# Sequence variants of an antibody Fv against a Comamonadaceae exonuclease

The target was a single-stranded DNA-specific 5'-3' exonuclease from Comamonadaceae, or possibly one domain of it.

Target sequence: MESAGLDELAGRIDGVAQAVLRLTAQLEMDGFMLGPRLTQAWREARPEHLALGVQLQASRKVLLQMAEQLDAARENRLVCQ

Starting binder, with heavy and light chains each numbered sequentially: VH: QVQLQESGPGLVKPSETLSLTCTVSGFSMKGDLWHWVRQAPGKGLEWLGVIDDKGNTKYNTPFTSRLTISVDTSKNQFSLKLSSVTAADTAVYYCARTQSSVLQHWGQGTLVTVSS VL: EIVLTQSPDFQSVTPKEKVTITCRASQSVVNELHWYQQKPDQSPKLLIKHANRLESGIPSRFSGSGSGTDFTLTINSLEAEDAATYYCQQSLTFPRTFGQGTKLEIK

Co-folded model of the target and the binder:
Amino acid sequence: MESAGLDELAGRIDGVAQAVLRLTAQLEMDGFMLGPRLTQAWREARPEHLALGVQLQASRKVLLQMAEQLDAARENRLVCQ
Amino acid sequence: QVQLQESGPGLVKPSETLSLTCTVSGFSMKGDLWHWVRQAPGKGLEWLGVIDDKGNTKYNTPFTSRLTISVDTSKNQFSLKLSSVTAADTAVYYCARTQSSVLQHWGQGTLVTVSS
Amino acid sequence: EIVLTQSPDFQSVTPKEKVTITCRASQSVVNELHWYQQKPDQSPKLLIKHANRLESGIPSRFSGSGSGTDFTLTINSLEAEDAATYYCQQSLTFPRTFGQGTKLEIK
Repeated sequence: MESAGLDELAGRIDGVAQAVLRLTAQLEMDGFMLGPRLTQAWREARPEHLALGVQLQASRKVLLQMAEQLDAARENRLVCQ
Repeated sequence: QVQLQESGPGLVKPSETLSLTCTVSGFSMKGDLWHWVRQAPGKGLEWLGVIDDKGNTKYNTPFTSRLTISVDTSKNQFSLKLSSVTAADTAVYYCARTQSSVLQHWGQGTLVTVSS
Repeated sequence: EIVLTQSPDFQSVTPKEKVTITCRASQSVVNELHWYQQKPDQSPKLLIKHANRLESGIPSRFSGSGSGTDFTLTINSLEAEDAATYYCQQSLTFPRTFGQGTKLEIK
């Protein structure tokens, strides 16, 4: 089952996630925080045994995906140095 | 889904250049990092270097003068050239993919023997 | 360069035993420490990522712990198929580095 409303909501969620990723990457690049500690916190924010139900499992997946994206961006920057 | 396959000559003479290609299938190389790792017979894993889809590289320190890694995204391939080889360069060579910090996908490996 | 030192180099173990392998980093890698399993004549396979996150498809008898400089891989009830060499690897900095490996054999 798909609908235009669900696609729009998914897009809005992606937009917020991308805004957060860009903000945190900028803070990391400017030296204001240690990126691996932030992505560790995101990976641990919603442990699997506590993520009961569809909503919390989806929340967990987004946090894990964002952690992967921030780590990947950092690695790409380091290769370019 | 993601498959990496090493190819190239299995025998190389001392002082010549070892040349390998890794062919990537199942998706585009954009946004990921592409590594070479080797393992001498009976020994541990040794990281050689990495390349991104734009051609930027990092090499392990002992290899900076001999190692060249290159990428051809139109062919979904990346390559390794190691010059001035000796018997110490005999190893199984693996290509590998990093998606987010980890070497998540590995090729099958190809043995390259350096011998007269 | 961050040096990873594993212990022990070799361990002969009985099935169903608990096995612990350690990895010590020469400086903090936060949680950027990953574990791989390599069986004879095979490519390494990712087991644990970011110190303690089990990779999809890996049996729950494998677990990882630690942060900073001291890390542990645990196999809670060893099975015959777990006979392999295990490597830790850090991804905090370039060059990437591996531990020297720990070989597990079945008694």

All structures and effects on binding described here came from computational prediction, and none from laboratory measurement.

(1) Predicted affinity after a change of Q to L at heavy position 99 was about that of the starting design, which served as the first baseline. Heavy Q99, in CDR-H3, had only grazed target A72, and leucine made no consistent contact with the target. Exchanging a polar side chain for a hydrophobic one probably mattered little because neither was much engaged. The change was not kept.

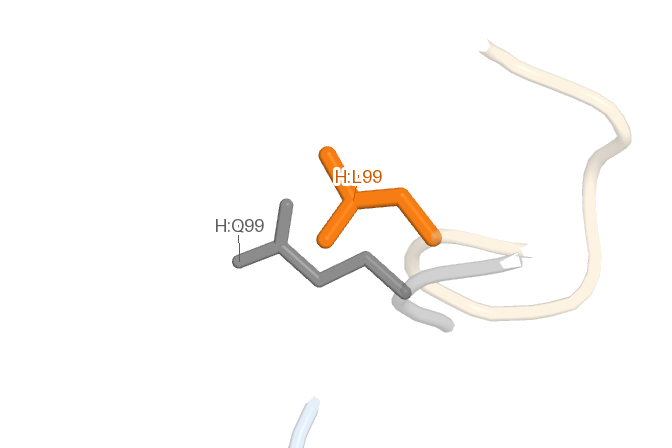
Q to L at heavy position 99, with the old side chain gray and the new one orange; target residues, blue in close-ups, are here too distant to be drawn. The close-ups each come from a single predicted structure, whose polar contacts are dashed; only those that persist from model to model count as bonds in the text.

(2) The variant with H to D at light position 50 and R to D at light position 53 was predicted to perform far worse than the baseline. Both CDR-L2 residues had rested against target R43, and light R53 also met target L64 and lay near the like-charged R60. Acidic side chains might seem suited to this basic patch, yet no reliable binding pose emerged. Aspartate may have been too short to preserve the packing, although the two effects could not be separated. Both changes were dropped.

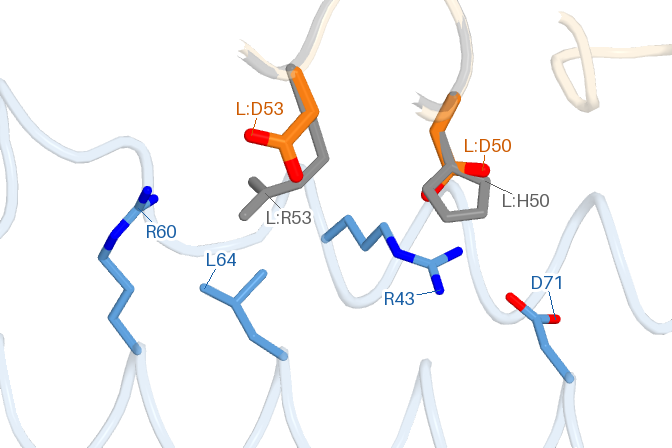
H to D at light position 50 and R to D at light position 53, overlaid on the earlier pose, with target R43, R60, L64 and D71.

(3) The binder was altered by N to V at heavy position 56 and N to F at light position 31, and its modelled grip loosened greatly. Heavy N56 in CDR-H2 had contacted target C80, and light N31 in CDR-L1 had contacted target Q40. With both amides replaced by hydrophobic groups, the binder could not be placed with confidence. Either site may have needed a polar residue, and neither change was retained.

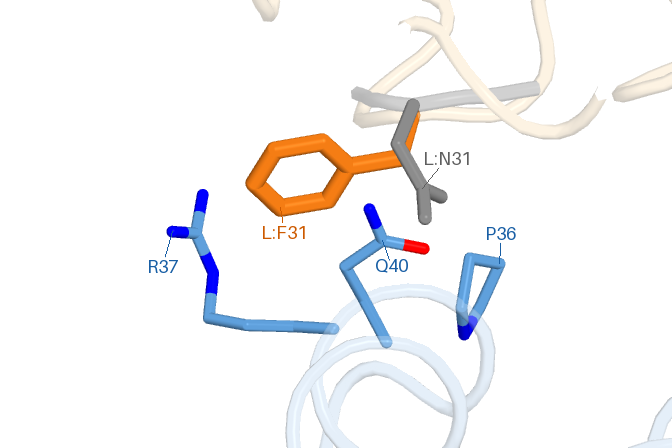
N to F at light position 31, with target P36, R37 and Q40.

(4) Following N to S at light position 31 and R to N at light position 53, predicted affinity rose above the baseline. Light S31 still lay against target Q40 and added a hydrogen bond to it, a natural pairing of hydroxyl and amide. Light N53 only brushed target R43, giving up the packing with target L64 but removing a positive charge from beside R43 and R60. Elsewhere, heavy D52 gained contact with target V79, and heavy S101 lost its backbone hydrogen bond to target E75. This variant alone could not apportion the gain, and both changes entered the new baseline.

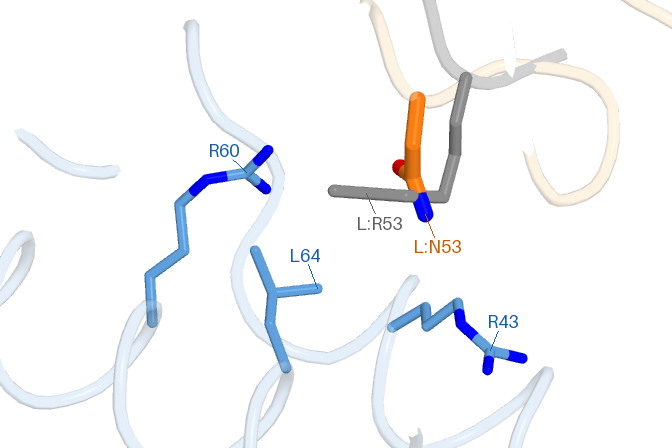
R to N at light position 53, with target R43, R60 and L64.

(5) The form carrying S to A at heavy position 100 and N to S at light position 52 was computed to perform on a par with the baseline. Heavy A100 lay against target E68 as the serine had, suggesting that the hydroxyl contributed little in this setting. Light N52 had been in marginal contact with target E44, and serine there had no steady partner. The baseline stood.

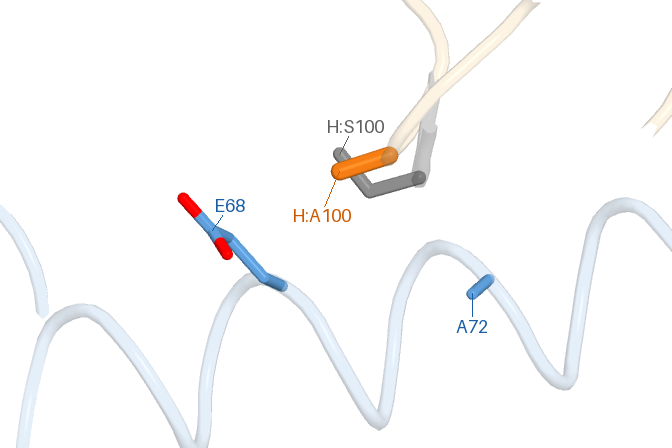
S to A at heavy position 100, with target E68 and A72.

(6) Changing K to Y at heavy position 58 sharply loosened the predicted grip. This CDR-H2 lysine had lain along target V79 and hydrogen-bonded to the backbone of target Q81, whereas the tyrosine variant had no dependable pose. A rigid ring probably could not follow the path of the flexible lysine side chain. Lysine was retained.

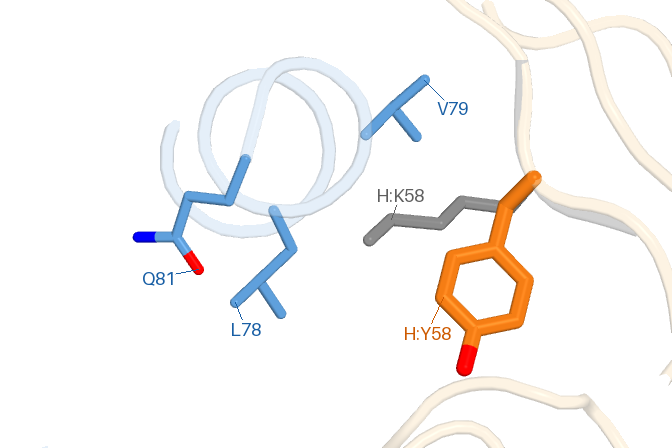
K to Y at heavy position 58, overlaid on the earlier pose, with target L78, V79 and Q81.

(7) Predicted affinity was maintained after N to R at light position 53, which restored the starting residue. Arginine replaced a faint contact with target R43 by packing against R43 and L64, but brought its charge close to target R60, and these effects may have cancelled. The result implied that light S31 accounted for most of the gain in variant 4. The baseline kept light N53.

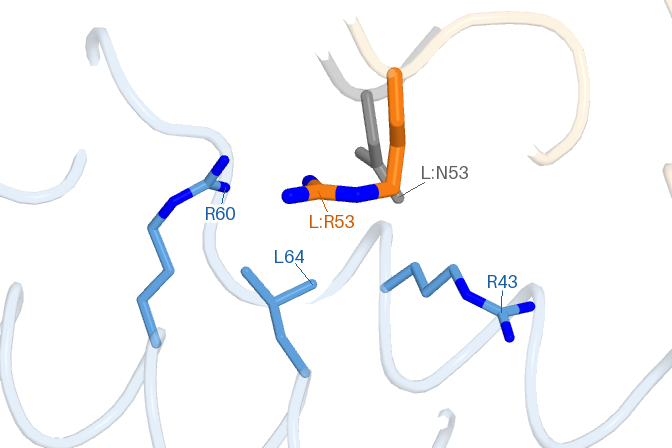
N to R at light position 53, with target R43, R60 and L64.

(8) The variant with V to S at heavy position 50 performed far worse than the baseline in the prediction. This CDR-H2 valine had scarcely reached target V79, so direct contacts did not explain why the serine form lacked a credible pose. Valine may have supported neighbouring binder side chains, and it stayed in place.

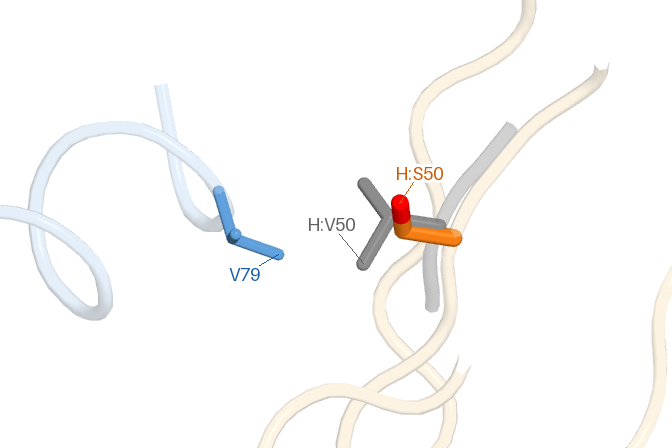
V to S at heavy position 50, with target V79.

(9) The binder was altered by E to M at light position 32, and its modelled grip tightened. The CDR-L1 glutamate had touched target P36 while holding a negative charge near target D71. Methionine instead packed directly against D71, and heavy S100 gained a hydrogen bond to target E68. A neutral, flexible side chain of similar length probably relieved the repulsion while still filling the space. This variant became the baseline.

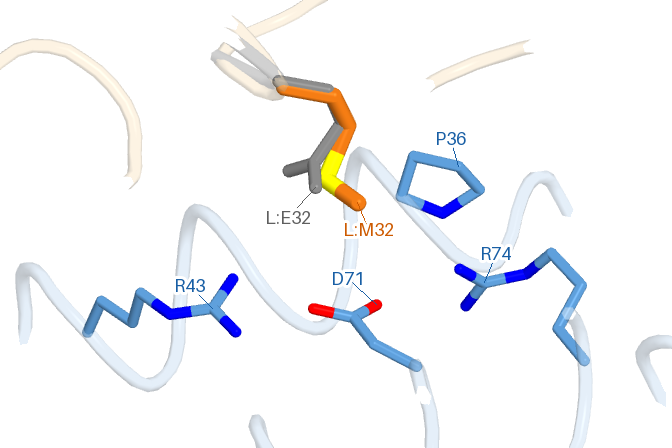
E to M at light position 32, with target P36, R43, D71 and R74.

(10) Computed affinity fell steeply from the baseline following F to G at light position 94. The CDR-L3 phenylalanine had covered target L78 and V79, a hydrophobic patch on a helix, and the glycine form gave no trustworthy complex. Loss of that nonpolar packing was the likely cause, perhaps compounded by a more flexible loop. The change was discarded.

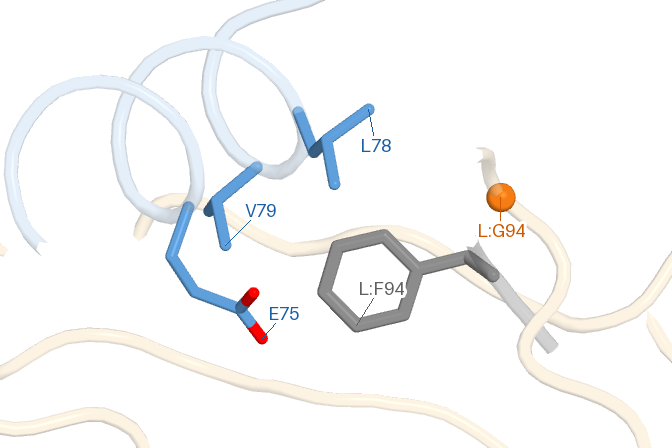
F to G at light position 94, with target E75, L78 and V79.

(11) The form with S to F at heavy position 100 and M to Y at light position 32 was predicted to perform far worse than the baseline. Heavy F100 stayed against target E68 but could not hydrogen-bond to it. Light Y32 kept the contact with target D71, reached P36, and formed hydrogen bonds to T39 and D71. Meanwhile, light S31 and light S67 both lost hydrogen bonds to target Q40. One or both bulky rings may have displaced the surrounding loops enough to outweigh the new contacts. Neither change was carried forward.

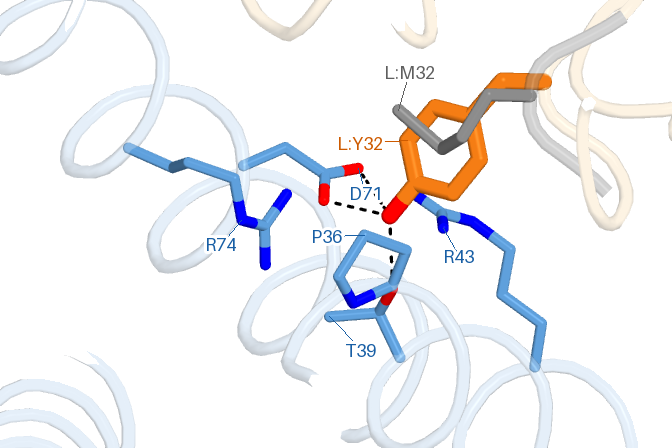
M to Y at light position 32, with target P36, T39, R43, D71 and R74.

(12) The binder received S to D at heavy position 100 and N to H at light position 52, which together tightened its predicted grip. Heavy D100 formed a salt bridge with target R43 and remained against target E68, although it lost the hydrogen bond there and brought two negative charges close. Light H52 settled against target E44, which asparagine had hardly reached. The salt bridge and the added packing plausibly outweighed the repulsion, but neither change was tested alone. Both joined the baseline.

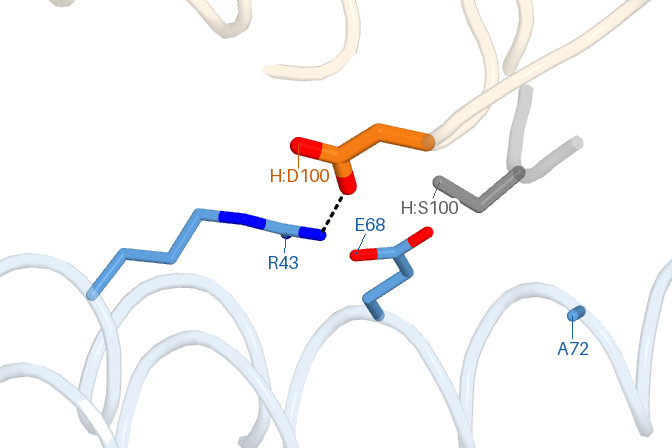
S to D at heavy position 100, with target R43, E68 and A72.

(13) After K to E at heavy position 58 and S to D at light position 91, expected affinity dropped far below the baseline. Heavy K58 had lain against target V79, and light S91 in CDR-L3 had just reached target E75. No convincing pose was obtained. An aspartate beside that glutamate could have been repelled, and the charge reversal at heavy position 58 could also have been responsible. The pair was rejected.

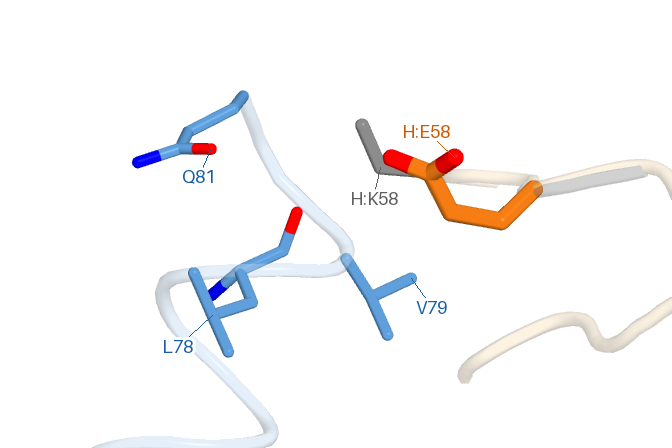
K to E at heavy position 58, overlaid on the earlier pose, with target L78, V79 and Q81.

(14) The variant with D to T at heavy position 52 was modelled as performing much worse than the baseline. The CDR-H2 aspartate had rested on target V79, and with threonine the binder's position became uncertain. That contact offered little explanation, since threonine can also pack against valine. Its branching or its lack of charge may have disturbed the loop. Aspartate was kept.

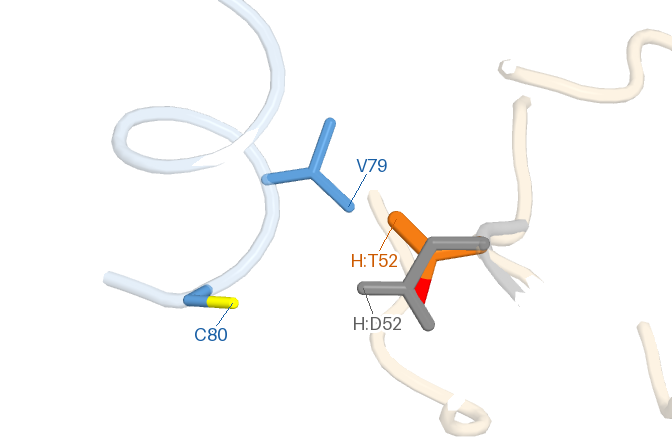
D to T at heavy position 52, overlaid on the earlier pose, with target V79 and C80.

(15) The heavy chain was altered by N to F at position 56 and K to Q at position 58, and the predicted grip weakened severely. Heavy N56 had contacted target V79 and C80, and heavy K58 had also met V79, but the variant had no well-defined pose. Every variant involving either position had fared poorly, suggesting that CDR-H2 fitted this site closely, although heavy N56 was never changed alone. The baseline was unchanged.

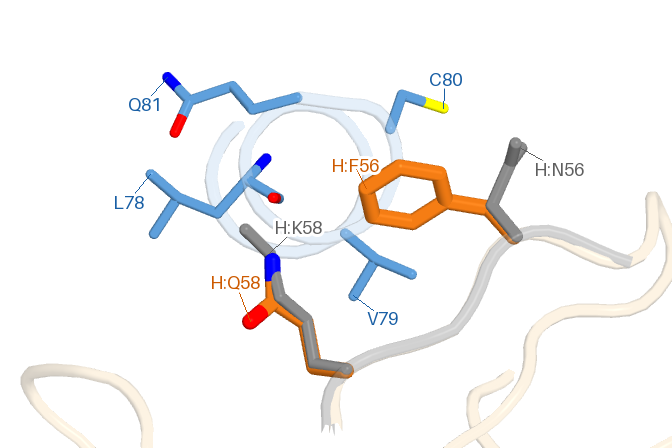
N to F at heavy position 56 and K to Q at heavy position 58, overlaid on the earlier pose, with target L78, V79, C80 and Q81.

(16) Predicted affinity following G to Y at heavy position 31 and H to W at light position 50 decreased greatly from the baseline. Heavy Y31 in CDR-H1 only skimmed target N76, as glycine had, and light W50 lay against target R43, as histidine had. The contacts therefore did not account for the loss, which may have reflected added bulk or an altered loop shape. Both changes were set aside.

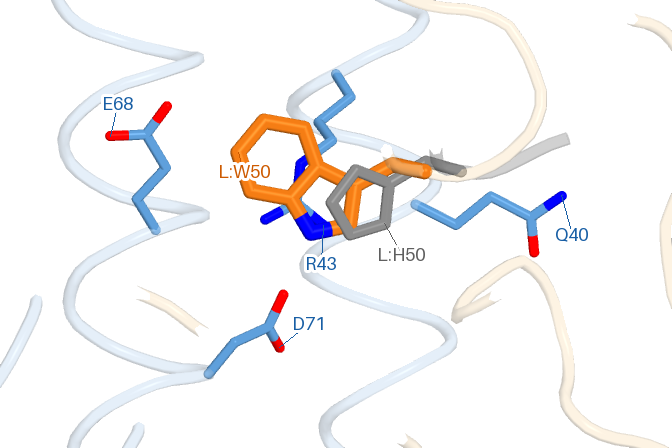
H to W at light position 50, with target Q40, R43, E68 and D71.

(17) The form with F to M at light position 94 was computed to perform worse than the baseline. Whereas phenylalanine had engaged both target L78 and V79, methionine kept only a glancing contact with V79. The penalty was smaller than that for glycine in variant 10, consistent with a flexible hydrophobic chain partly substituting for a broad ring. Phenylalanine remained.

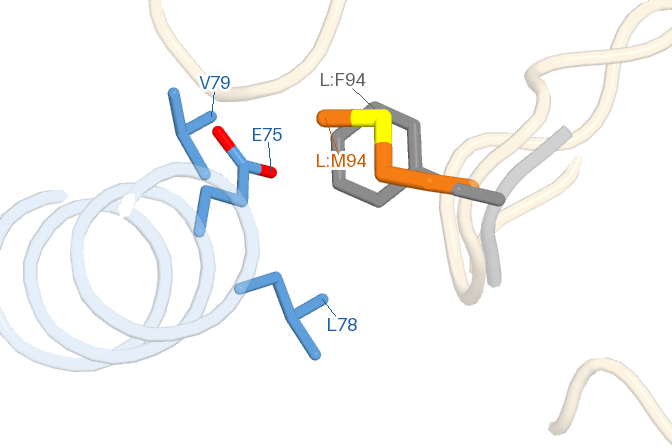
F to M at light position 94, with target E75, L78 and V79.

(18) Changing L to S at heavy position 33 greatly loosened the modelled grip. The CDR-H1 leucine had spanned target E75 and V79, one helical turn apart, and the serine form could not be positioned reliably. A small polar side chain probably left that surface uncovered. The change was not adopted.

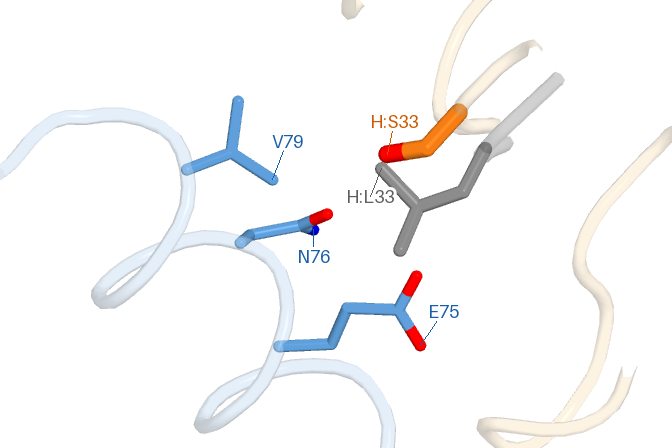
L to S at heavy position 33, with target E75, N76 and V79.

The best design overall was variant 12, which was predicted to bind far better than the starting design and had a confidently modelled interface. It carried S to D at heavy position 100 and four light-chain changes: N to S at position 31, E to M at position 32, N to H at position 52 and R to N at position 53.

Final sequence: VH: QVQLQESGPGLVKPSETLSLTCTVSGFSMKGDLWHWVRQAPGKGLEWLGVIDDKGNTKYNTPFTSRLTISVDTSKNQFSLKLSSVTAADTAVYYCARTQDSVLQHWGQGTLVTVSS VL: EIVLTQSPDFQSVTPKEKVTITCRASQSVVSMLHWYQQKPDQSPKLLIKHAHNLESGIPSRFSGSGSGTDFTLTINSLEAEDAATYYCQQSLTFPRTFGQGTKLEIK

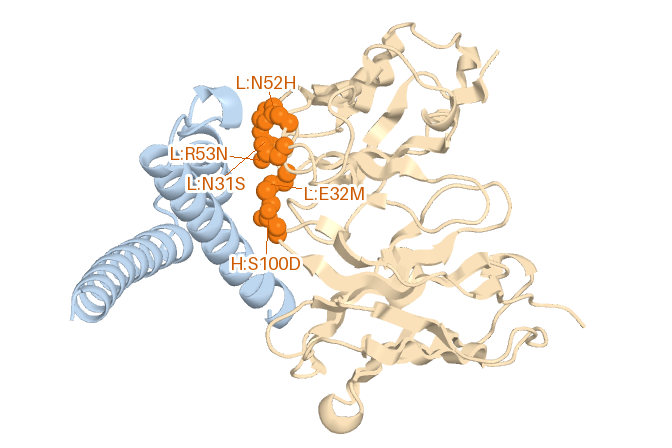
The whole final complex, with the target pale blue, the binder pale orange and side chains that differ from the start as orange spheres.

Taken together, the predictions favored a binder that enclosed target V79 and its neighbours. This called for an aromatic ring at light position 94 and hydrophobic side chains such as heavy L33 and V50, with heavy D52, K58 and, less certainly, N56 left intact. Nearby, target E75 formed a salt bridge with light R96 and a hydrogen bond with heavy S101, while target P36 lay against light V30 and L92, although these four binder positions were not varied.

Elsewhere, the predictions favored a small hydrogen-bonding residue at light position 31 facing target Q40, and a neutral, flexible one at light position 32 facing target D71. They also favored the combination of aspartate at heavy position 100 for target R43 and histidine at light position 52 for target E44, with light H50 retained against target R43. Heavy position 99 accepted either Q or L, and light position 53 either N or R. The features to avoid were a negative charge beside target D71, smaller side chains in place of the hydrophobic residues around target V79 and, on the evidence of paired changes only, aspartates at light positions 50, 53 and 91 or large aromatic rings in place of smaller interface residues.